Engineer: The target is an HTH iclR-type domain-containing protein from unclassified Elusimicrobiota.

Target sequence: MPMRMPAPQERNPFADSASMLLRVALSSPDKAWGIRELSRMAGTSPALTILSLRQLQRIGLASRESPTEARFLYPIQLLRDWAAWYAMKPVKYYRFSIDGVTDPNAILNLLSKGRVRLPGPWALTCMAGASLAAPYATFSEVHIHLPRADRIRRSWQDVLRLIPDRLGPIHLIQPYYADSGLYGAQVIRKLPVVSEIQLYLDCYRYPVRGREQAEHILSRVLMPRWRDAR

Starting nanobody, numbered sequentially: EVQLVESGGGLVQPGGSLTLSCAASGFTFEFYSMAWYRQAPGKKRELVAGIDHPGDTKYMDSVKGRFTISRDNAKNSVYLQMNSLRAEDTAVYYCAAAFLARRIPDYWGQGTLVTVSS

Folding the sequences together gives this model.
């Protein structure tokens, strides 16, 4: 009798409640992590931490070195599996254009000029965010990770003169990973940008050259960083 | 490397005022709630004041009306204005940072001593 998908998803280590463990772990993927230390740094309960480690262990991505320590065995495969799972998640967003503004770089300039007036928390993600953090593929659209988009998008519309447009290049994303998606966010050229982990996840699912951009982030930013942290 | 560096501690008479400052580096300041904790000798470390990322503040009861926490995101700094100081305010004061709405700080400063005595 085939197993229902809800049971495997209910124990999924990539869910929002558990994703902080992965974000912390992938900062130093070769480290033997104290389980209490990992729980504290991720802000997750000890019970969720142990459950998530068991889930990763069952799929070969983590091991319990002792009752108190764990290692993450295949960080590249972990990130790719995470991205493949995340690509299946629906994403709520609001789509806009700005009258007379067709150049996506001009959109970034407007974001930079308006940054102080734009309510947050927010950060650039996907291809435009990647263009700042790990340039590779060109970008035609601008995606903004905006956890409270439902409440604050009208202020964004006022500040930037956004026009609702189903074909417009500007996406205000109400993300699956709300606060956790901002973990490790950075400032580049006066713009907030999500972490390279979140850039990988968002680019991987983007249909036009998104996979190529995500793999560029992995090979040119994450892997060297991981080697240097050894 | 994350650093939280406190300054402004010192010796002050009862009824006096003091301003503590904490300069942050190594993380994106605007995504963190900031707080001041204190620890007197032989006592547990206790939350004195906090200011979250939107700017909402909270205070322990014994300092309400006397202390004011504020932040300046452009300067990556958080401040504690302490007025009407009492001997019971004598402690090492610690700056702390927590990612967004976390209750337990991710980062701590090394502390600055405040002594209130005649």
């Amino acid at each position: 009798m085939p197993m229902r998908m809800p049971a495997p998803q209910e124990r999924n280590p990539f869910a929002d409640s558990a994703s902080m463990l992965l974000r912390v772990a992938l900062s130093s993927p070769d480290k033997a992590w104290g389980i209490r230390e990992l729980s504290r740094m991720a802000g997750t309960s000890p019970a969720l931490t142990i459950l998530s480690l068991r889930q990763l262990q069952r799929i070969g991505l983590a091991s319990r070195e002792s009752p108190t320590e764990a290692r993450f065995l295949y960080p590249i495969q972990l990130l790719r599996d995470w991205a493949a799972w995340y690509a299946m998640k629906p994403v709520k967003y609001y789509r806009f254009s700005i009258d007379g503004v067709t150049d996506p770089n001009a959109i970034l300039n407007l974001l930079s000029k308006g940054r102080v007036r734009l309510p947050g928390p927010w950060a650039l993600t996907c291809m435009a965010g990647a263009s700042l953090a790990a340039p590779y593929a060109t970008f035609s659209e601008v995606h903004i990770h905006l956890p409270r988009a439902d409440r604050i998008r009208r202020s964004w519309q006022d500040v930037l003169r956004l026009i609702p447009d189903r074909l417009g290049p500007i996406h205000l994303i109400q993300p699956y990973y709300a606060d956790s998606g901002l973990y490790g966010a950075q400032v580049i050229r006066k713009l907030p940008v999500v972490s390279e982990i979140q850039l990988y996840l968002d680019c991987y699912r983007y249909p036009v050259r998104g996979r190529e951009q995500a793999e560029h982030i992995l090979s040119r930013v994450l892997m060297p960083r991981w080697r240097d942290a050894r | 490397e994350v650093q939280l560096v406190e300054s402004g501690g010192g010796l002050v008479q009862p009824g006096g005022s003091l301003t503590l400052s904490c300069a942050a580096s190594g993380f994106t300041f605007e995504f963190y709630s900031m707080a001041w904790y204190r620890q007197a000798p032989g006592k547990k470390r206790e939350l004195v004041a906090g200011i979250d990322h939107p700017g909402d503040t909270k205070y322990m009861d014994s300092v309400k009306g006397r202390f004011t926490i504020s932040r300046d995101n452009a300067k990556n700094s958080v401040y504690l204005q302490m007025n009407s100081l009492r001997a019971e305010d004598t402690a090492v004061y610690y700056c702390a940072a927590a990612f967004l709405a976390r209750r337990i700080p991710d980062y701590w400063g090394q502390g600055t001593l405040v002594t209130v005595s005649s």

Analyst: All structures and outcomes here are computed predictions rather than measurements, and real binding may differ.

Engineer: What does S33Y+H53Y do? In the binder, S33 of CDR1 has no steady partner, while H53 of CDR2 rests against target G120 and P121.

Analyst: It is expected to reduce affinity, so the starting sequence remains the working design. The mutant cannot be placed reliably on the target. Two larger rings may crowd the interface, but their effects cannot be separated.

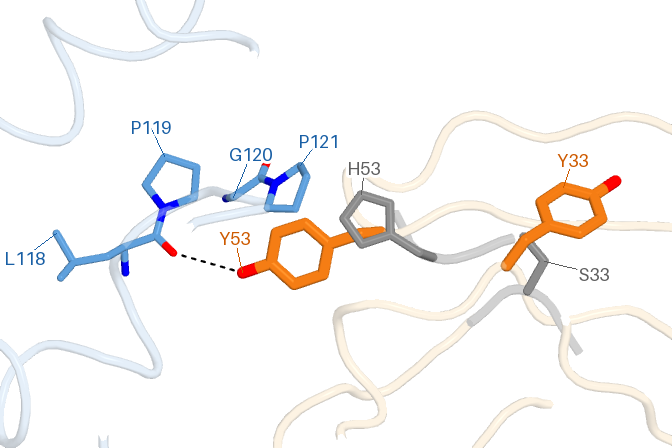
S33Y+H53Y near target G120 and P121, with old side chains gray, new ones orange and target residues blue. In every panel, a dashed line is a polar contact in that particular model; the text goes by what most predictions agree on, which may be fewer bonds.

Engineer: And F31L+F99Y? F31 in CDR1 contacts target P121, L182, A185 and P192, and F99 in CDR3 contacts target D179, L182 and Y183.

Analyst: The calculation strongly disfavors the pair and finds no dependable binding mode. Both phenylalanines meet a largely nonpolar patch around target L182, so shrinking one and adding a hydroxyl to the other may spoil the fit.

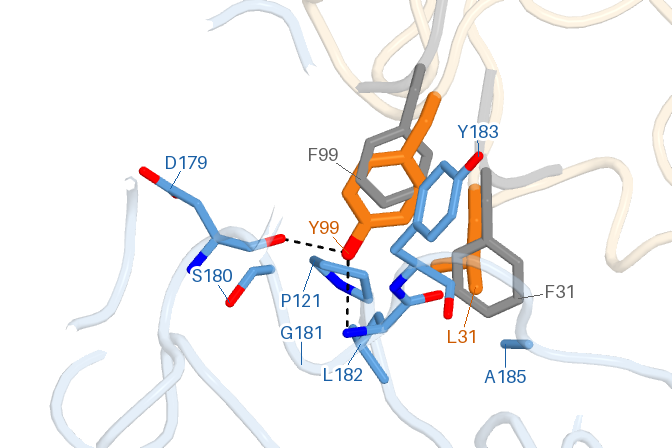
F31L+F99Y beside target P121, D179, L182, Y183 and A185.

Engineer: What about F99I alone, replacing the ring against target D179, L182 and Y183?

Analyst: Affinity is expected to drop, and the binder's placement becomes uncertain. Isoleucine is still hydrophobic, but it is shorter and branches next to the backbone, which suggests that shape matters here.

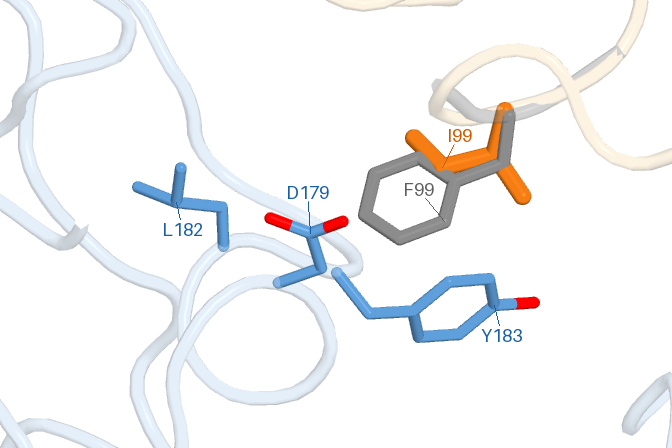
F99I laid onto the working design's pose, with target D179, L182 and Y183.

Engineer: How does T28Y+E30K+R102Y fare? In CDR1, T28 hydrogen-bonds to the backbone of target A185, and E30 forms a salt bridge with target R115. R102 in CDR3 bonds to the target backbone at M41 and A42.

Analyst: It is heavily disfavored by the calculation, with no trustworthy pose to inspect. Lysine would put a positive charge by target R115, a plausible penalty, although the two tyrosines could also disrupt hydrogen bonds.

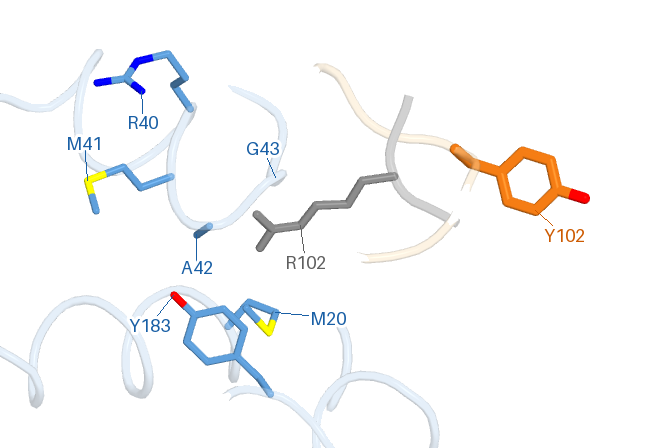
R102Y laid onto the working design's pose, near target M20, M41, A42 and G43.

Engineer: Take H53Y+L100F. H53 lies on target G120 and P121, and L100 in CDR3 lies on target D179.

Analyst: A large loss of affinity is expected, and no convincing complex emerges. Both mutants containing H53Y are disfavored, hinting at limited room there, but neither isolates that substitution.

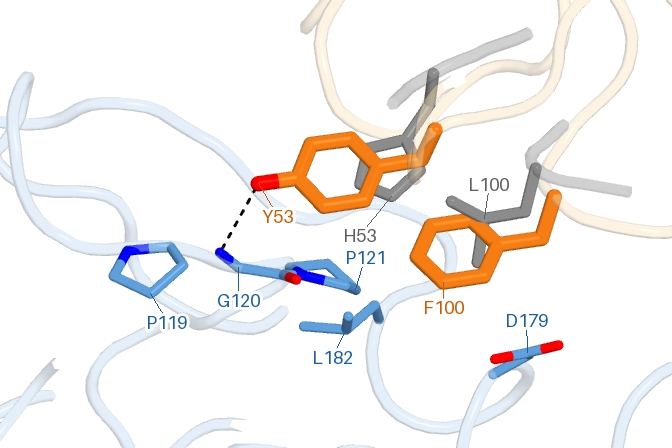
H53Y+L100F with target G120, P121, D179 and L182.

Engineer: What happens with D106S? This CDR3 aspartate only grazes target M41.

Analyst: It is expected to enhance affinity and joins the working design. S106 sits against target M41, hydrogen-bonds to that residue's backbone, and uses its own backbone to bond with target R40. Binder R102 trades its backbone bonds for a salt bridge with target D179, and both it and F99 now reach target M20. A small, neutral side chain probably lets the loop settle closer without burying a charge.

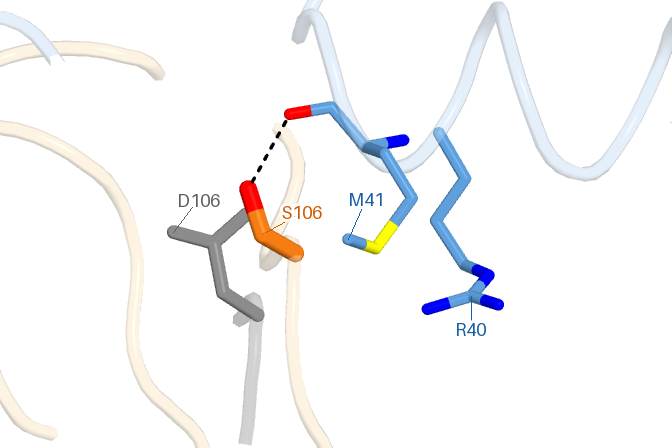
D106S beside target R40 and M41.

Engineer: On that background, what of F99I+I104P? F99 contacts target M20, D179, L182 and Y183, while I104 in CDR3 brushes target R40, G43 and T44.

Analyst: This mutant is strongly disfavored by the calculation, and its position is unresolved. F99I is already unfavorable alone on the earlier background, and proline may add to the cost by restricting the loop's backbone.

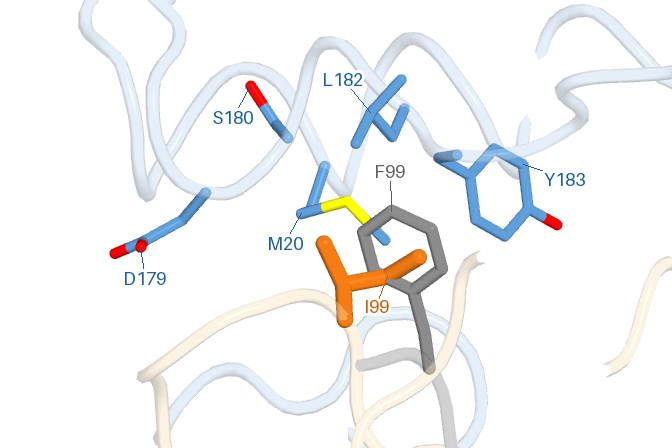
F99I among target M20, D179, L182 and Y183.

Engineer: And T28I+P54E? T28 has its hydrogen bond to the backbone of target A185, and P54 in CDR2 has no consistent contact.

Analyst: The calculation favors it, and both substitutions are carried forward. I28 gives up the hydrogen bond but nestles against target A185, Q186, V187 and P192, while E54 forms a salt bridge with target R148. The gain could come from covering a mostly nonpolar surface, from the new charge pair, or from both.

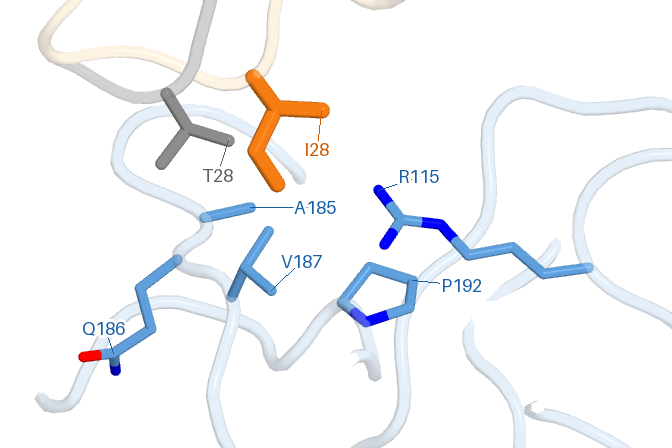
T28I with target A185, Q186, V187 and P192.

Engineer: Consider E30D+S106Y+Y107K. E30 pairs with target R115, S106 bonds to target R40 and M41, and Y107 in CDR3 leans on that same methionine.

Analyst: It is expected to reduce affinity sharply. D30 and K107 have no steady partners, Y106 only skims target M41 and Y183, and binder L100 loses a contact with target P121. Aspartate may be too short for the salt bridge, tyrosine too bulky for the serine's place, and lysine a poor match for methionine.

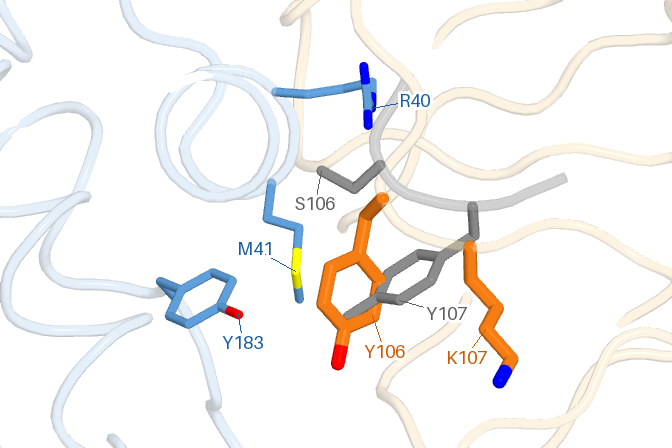
S106Y+Y107K near target R40, M41 and Y183.

Engineer: What about I28Q+R102N? I28 covers target A185, Q186, V187 and P192. R102 touches target M20 and G43 and pairs with target D179.

Analyst: Much weaker binding is predicted. The nanobody adopts a different pose, with Q28 bonding to the backbone of target D179, and N102 lying against target W122 and bonding to its backbone. These contacts apparently cannot replace the nonpolar packing and long cationic side chain that are lost.

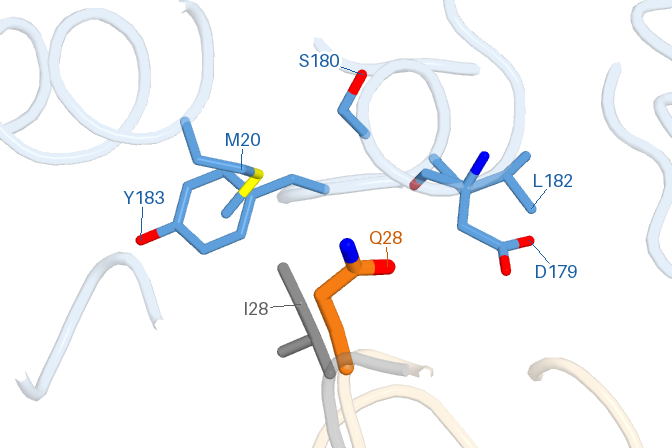
I28Q near target D179, L182 and Y183, with the earlier binder laid onto the mutant's pose.

Engineer: How does F99R compare? The ring lies against target M20, D179, L182 and Y183.

Analyst: The calculation disfavors it by a wide margin. R99 keeps target M20 and forms a salt bridge with target D179, but leaves the other two residues. The pose shifts: binder F31 exchanges target L182 and A185 for W122 and P192, and binder H53 bonds to target R148. Hydrophobic packing seems more valuable at position 99 than a charge pair.

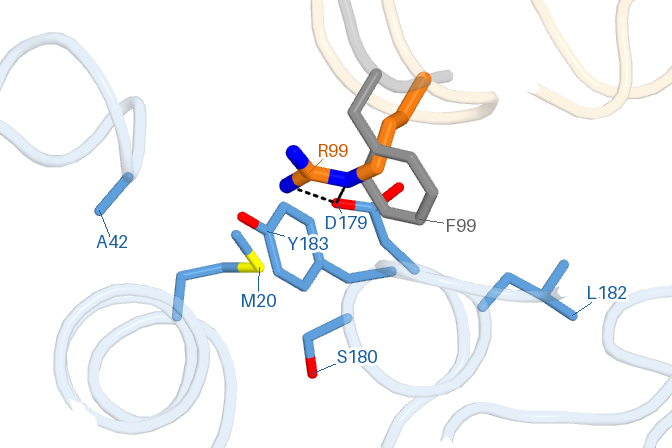
F99R with target M20, D179, L182 and Y183.

Engineer: And E30S+A98G+I104E? E30 pairs with target R115, A98 in CDR3 has no stable contact, and I104 rests on target R40 and G43.

Analyst: That combination is expected to reduce affinity. S30 loses the salt bridge, G98 still has no steady partner, and E104 hardly reaches target G43. Binder L100 leaves target P121, and R102 swaps its salt bridge with target D179 for a backbone hydrogen bond. The lost charge pairs and packing probably contribute, and glycine may loosen the loop.

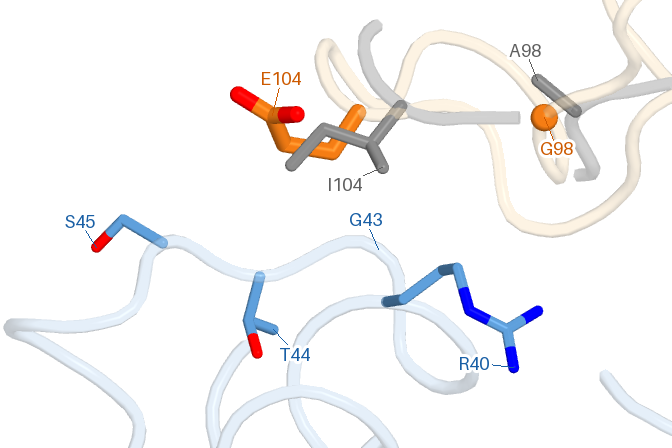
A98G+I104E, shown with target R40, G43, T44 and S45.

Engineer: What does R102I+P105I do? R102 contacts target M20, G43 and D179, while P105 in CDR3 lightly touches target R40.

Analyst: Predicted affinity falls steeply. I102 makes only glancing contacts, and I105 makes no steady ones. As the pose shifts, binder H53 and E54 gain polar contacts with target R148 and R151, respectively, but F99 loses target M20 and S106 loses its bonds to target R40. The pair appears to unseat CDR3.

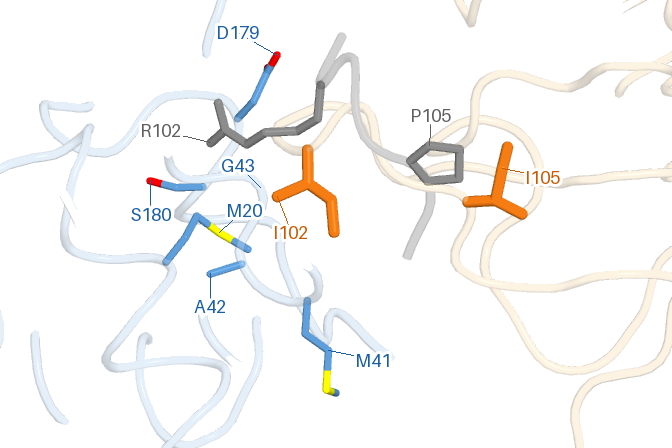
R102I+P105I near target M20, M41, A42, G43 and D179.

Engineer: What if R102H alone replaces that arginine, with its packing on target M20 and G43 and its salt bridge to target D179?

Analyst: It is disfavored by the calculation. H102 keeps the packing but not the salt bridge, and binder I104 slips off target G43. Histidine is shorter and mostly neutral, so arginine's reach and capacity for polar bonds probably matter.

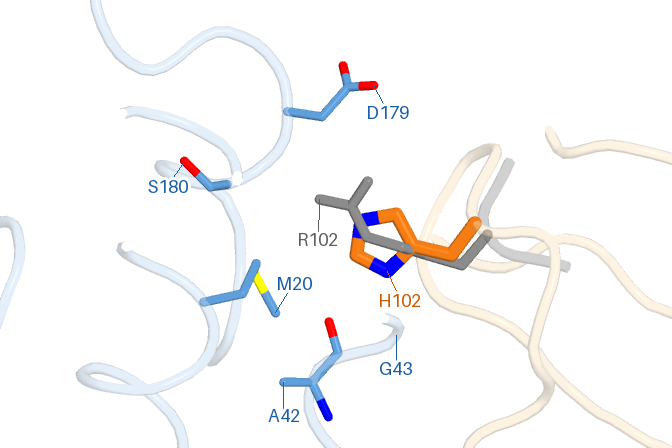
R102H beside target M20, G43 and D179.

Engineer: How about R103Y+I104V+S106R? R103 in CDR3 has no regular partner, I104 meets target R40 and G43, and S106 bonds to target R40 and M41.

Analyst: It is expected to reduce affinity greatly. Y103 remains unengaged, and V104 retains only target R40. R106 instead lies against target Y183 and hydrogen-bonds to it, while binder Y107 loses target M41 and L100 loses target P121. Extra packing between binder E54 and target R148 does not compensate. As with tyrosine, a large residue at 106 may prevent the close approach that serine allows.

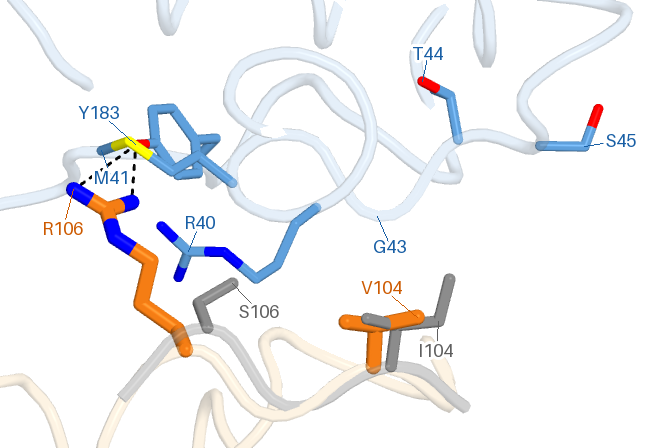
I104V+S106R with target R40, M41, G43 and Y183.

Engineer: And F99L+P105Y+Y107W? F99 contacts target M20, D179, L182 and Y183, P105 grazes target R40, and Y107 rests on target M41.

Analyst: This mutant is expected to enhance affinity, and all three substitutions enter the working design. L99 holds target M20, L182 and Y183, Y105 still only grazes target R40, and W107 stays on target M41. Binder R102 gives up its salt bridge and its packing on target G43, but hydrogen-bonds to target S17 and the backbone of A42 and G43. Leucine branches farther out than isoleucine and may fit better, while tryptophan offers methionine a broader face. No single substitution can be credited.

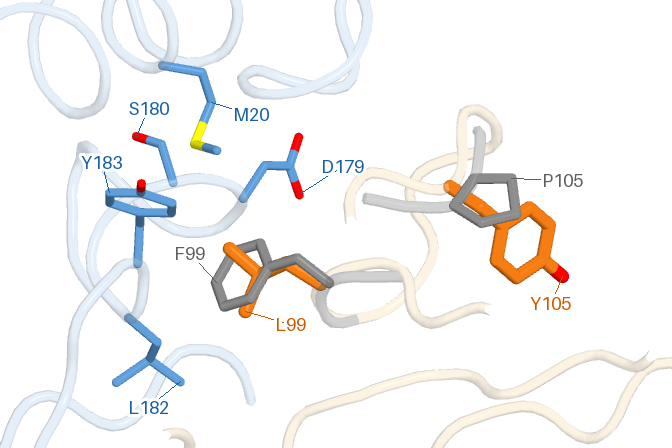
F99L+P105Y, shown with target M20, D179, L182 and Y183.

Engineer: What about I104Y+Y105E? I104 now lies on target G43 and T44, and Y105 makes marginal contact with target R40.

Analyst: The calculation disfavors it. Y104 keeps both contacts and adds target S45, and binder L99 gains target S180. However, E105 forms no salt bridge with target R40, and S106 loses its bond to that residue's backbone. That loss may matter, but the contacts do not clearly explain the result.

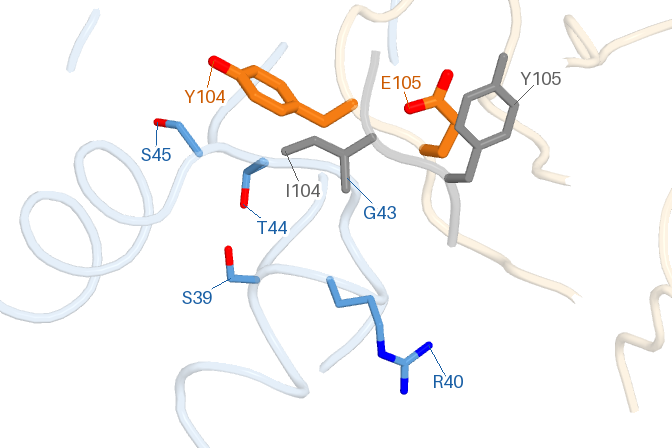
I104Y+Y105E near target R40, G43, T44 and S45.

Engineer: Which design comes out best overall?

Analyst: The one carrying T28I+P54E+F99L+P105Y+D106S+Y107W, which the calculation strongly favors over the start.

Its sequence is: EVQLVESGGGLVQPGGSLTLSCAASGFIFEFYSMAWYRQAPGKKRELVAGIDHEGDTKYMDSVKGRFTISRDNAKNSVYLQMNSLRAEDTAVYYCAAALLARRIYSWWGQGTLVTVSS

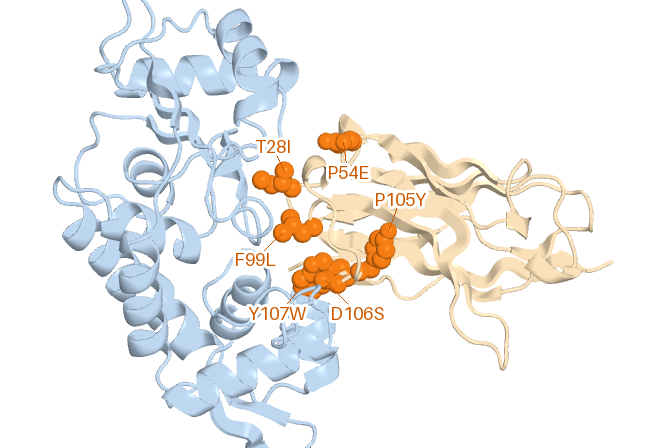
The whole final complex, with the target pale blue, the binder pale orange and side chains that differ from the start as orange spheres.

Engineer: What does this target want from a binder?

Analyst: The predictions favor hydrophobic packing supported by charge pairs. Binder I28 covers target A185 through V187 and P192, while F31, L99 and L100 gather around target L182, with L99 also reaching target M20 and Y183. Glutamates at binder positions 30 and 54 meet target R115 and R148.

Along target R40 to T44, they favor a long hydrogen-bond donor in R102, a nonpolar I104, a small neutral S106 and an aromatic residue at 107 against target M41.

They disfavor arginine or isoleucine at 99 and histidine at 102. With less certainty, because those substitutions come in combinations, they also argue against other replacements of R102, shortening E30 or reversing its charge, tyrosine at 53, and bulk at 106.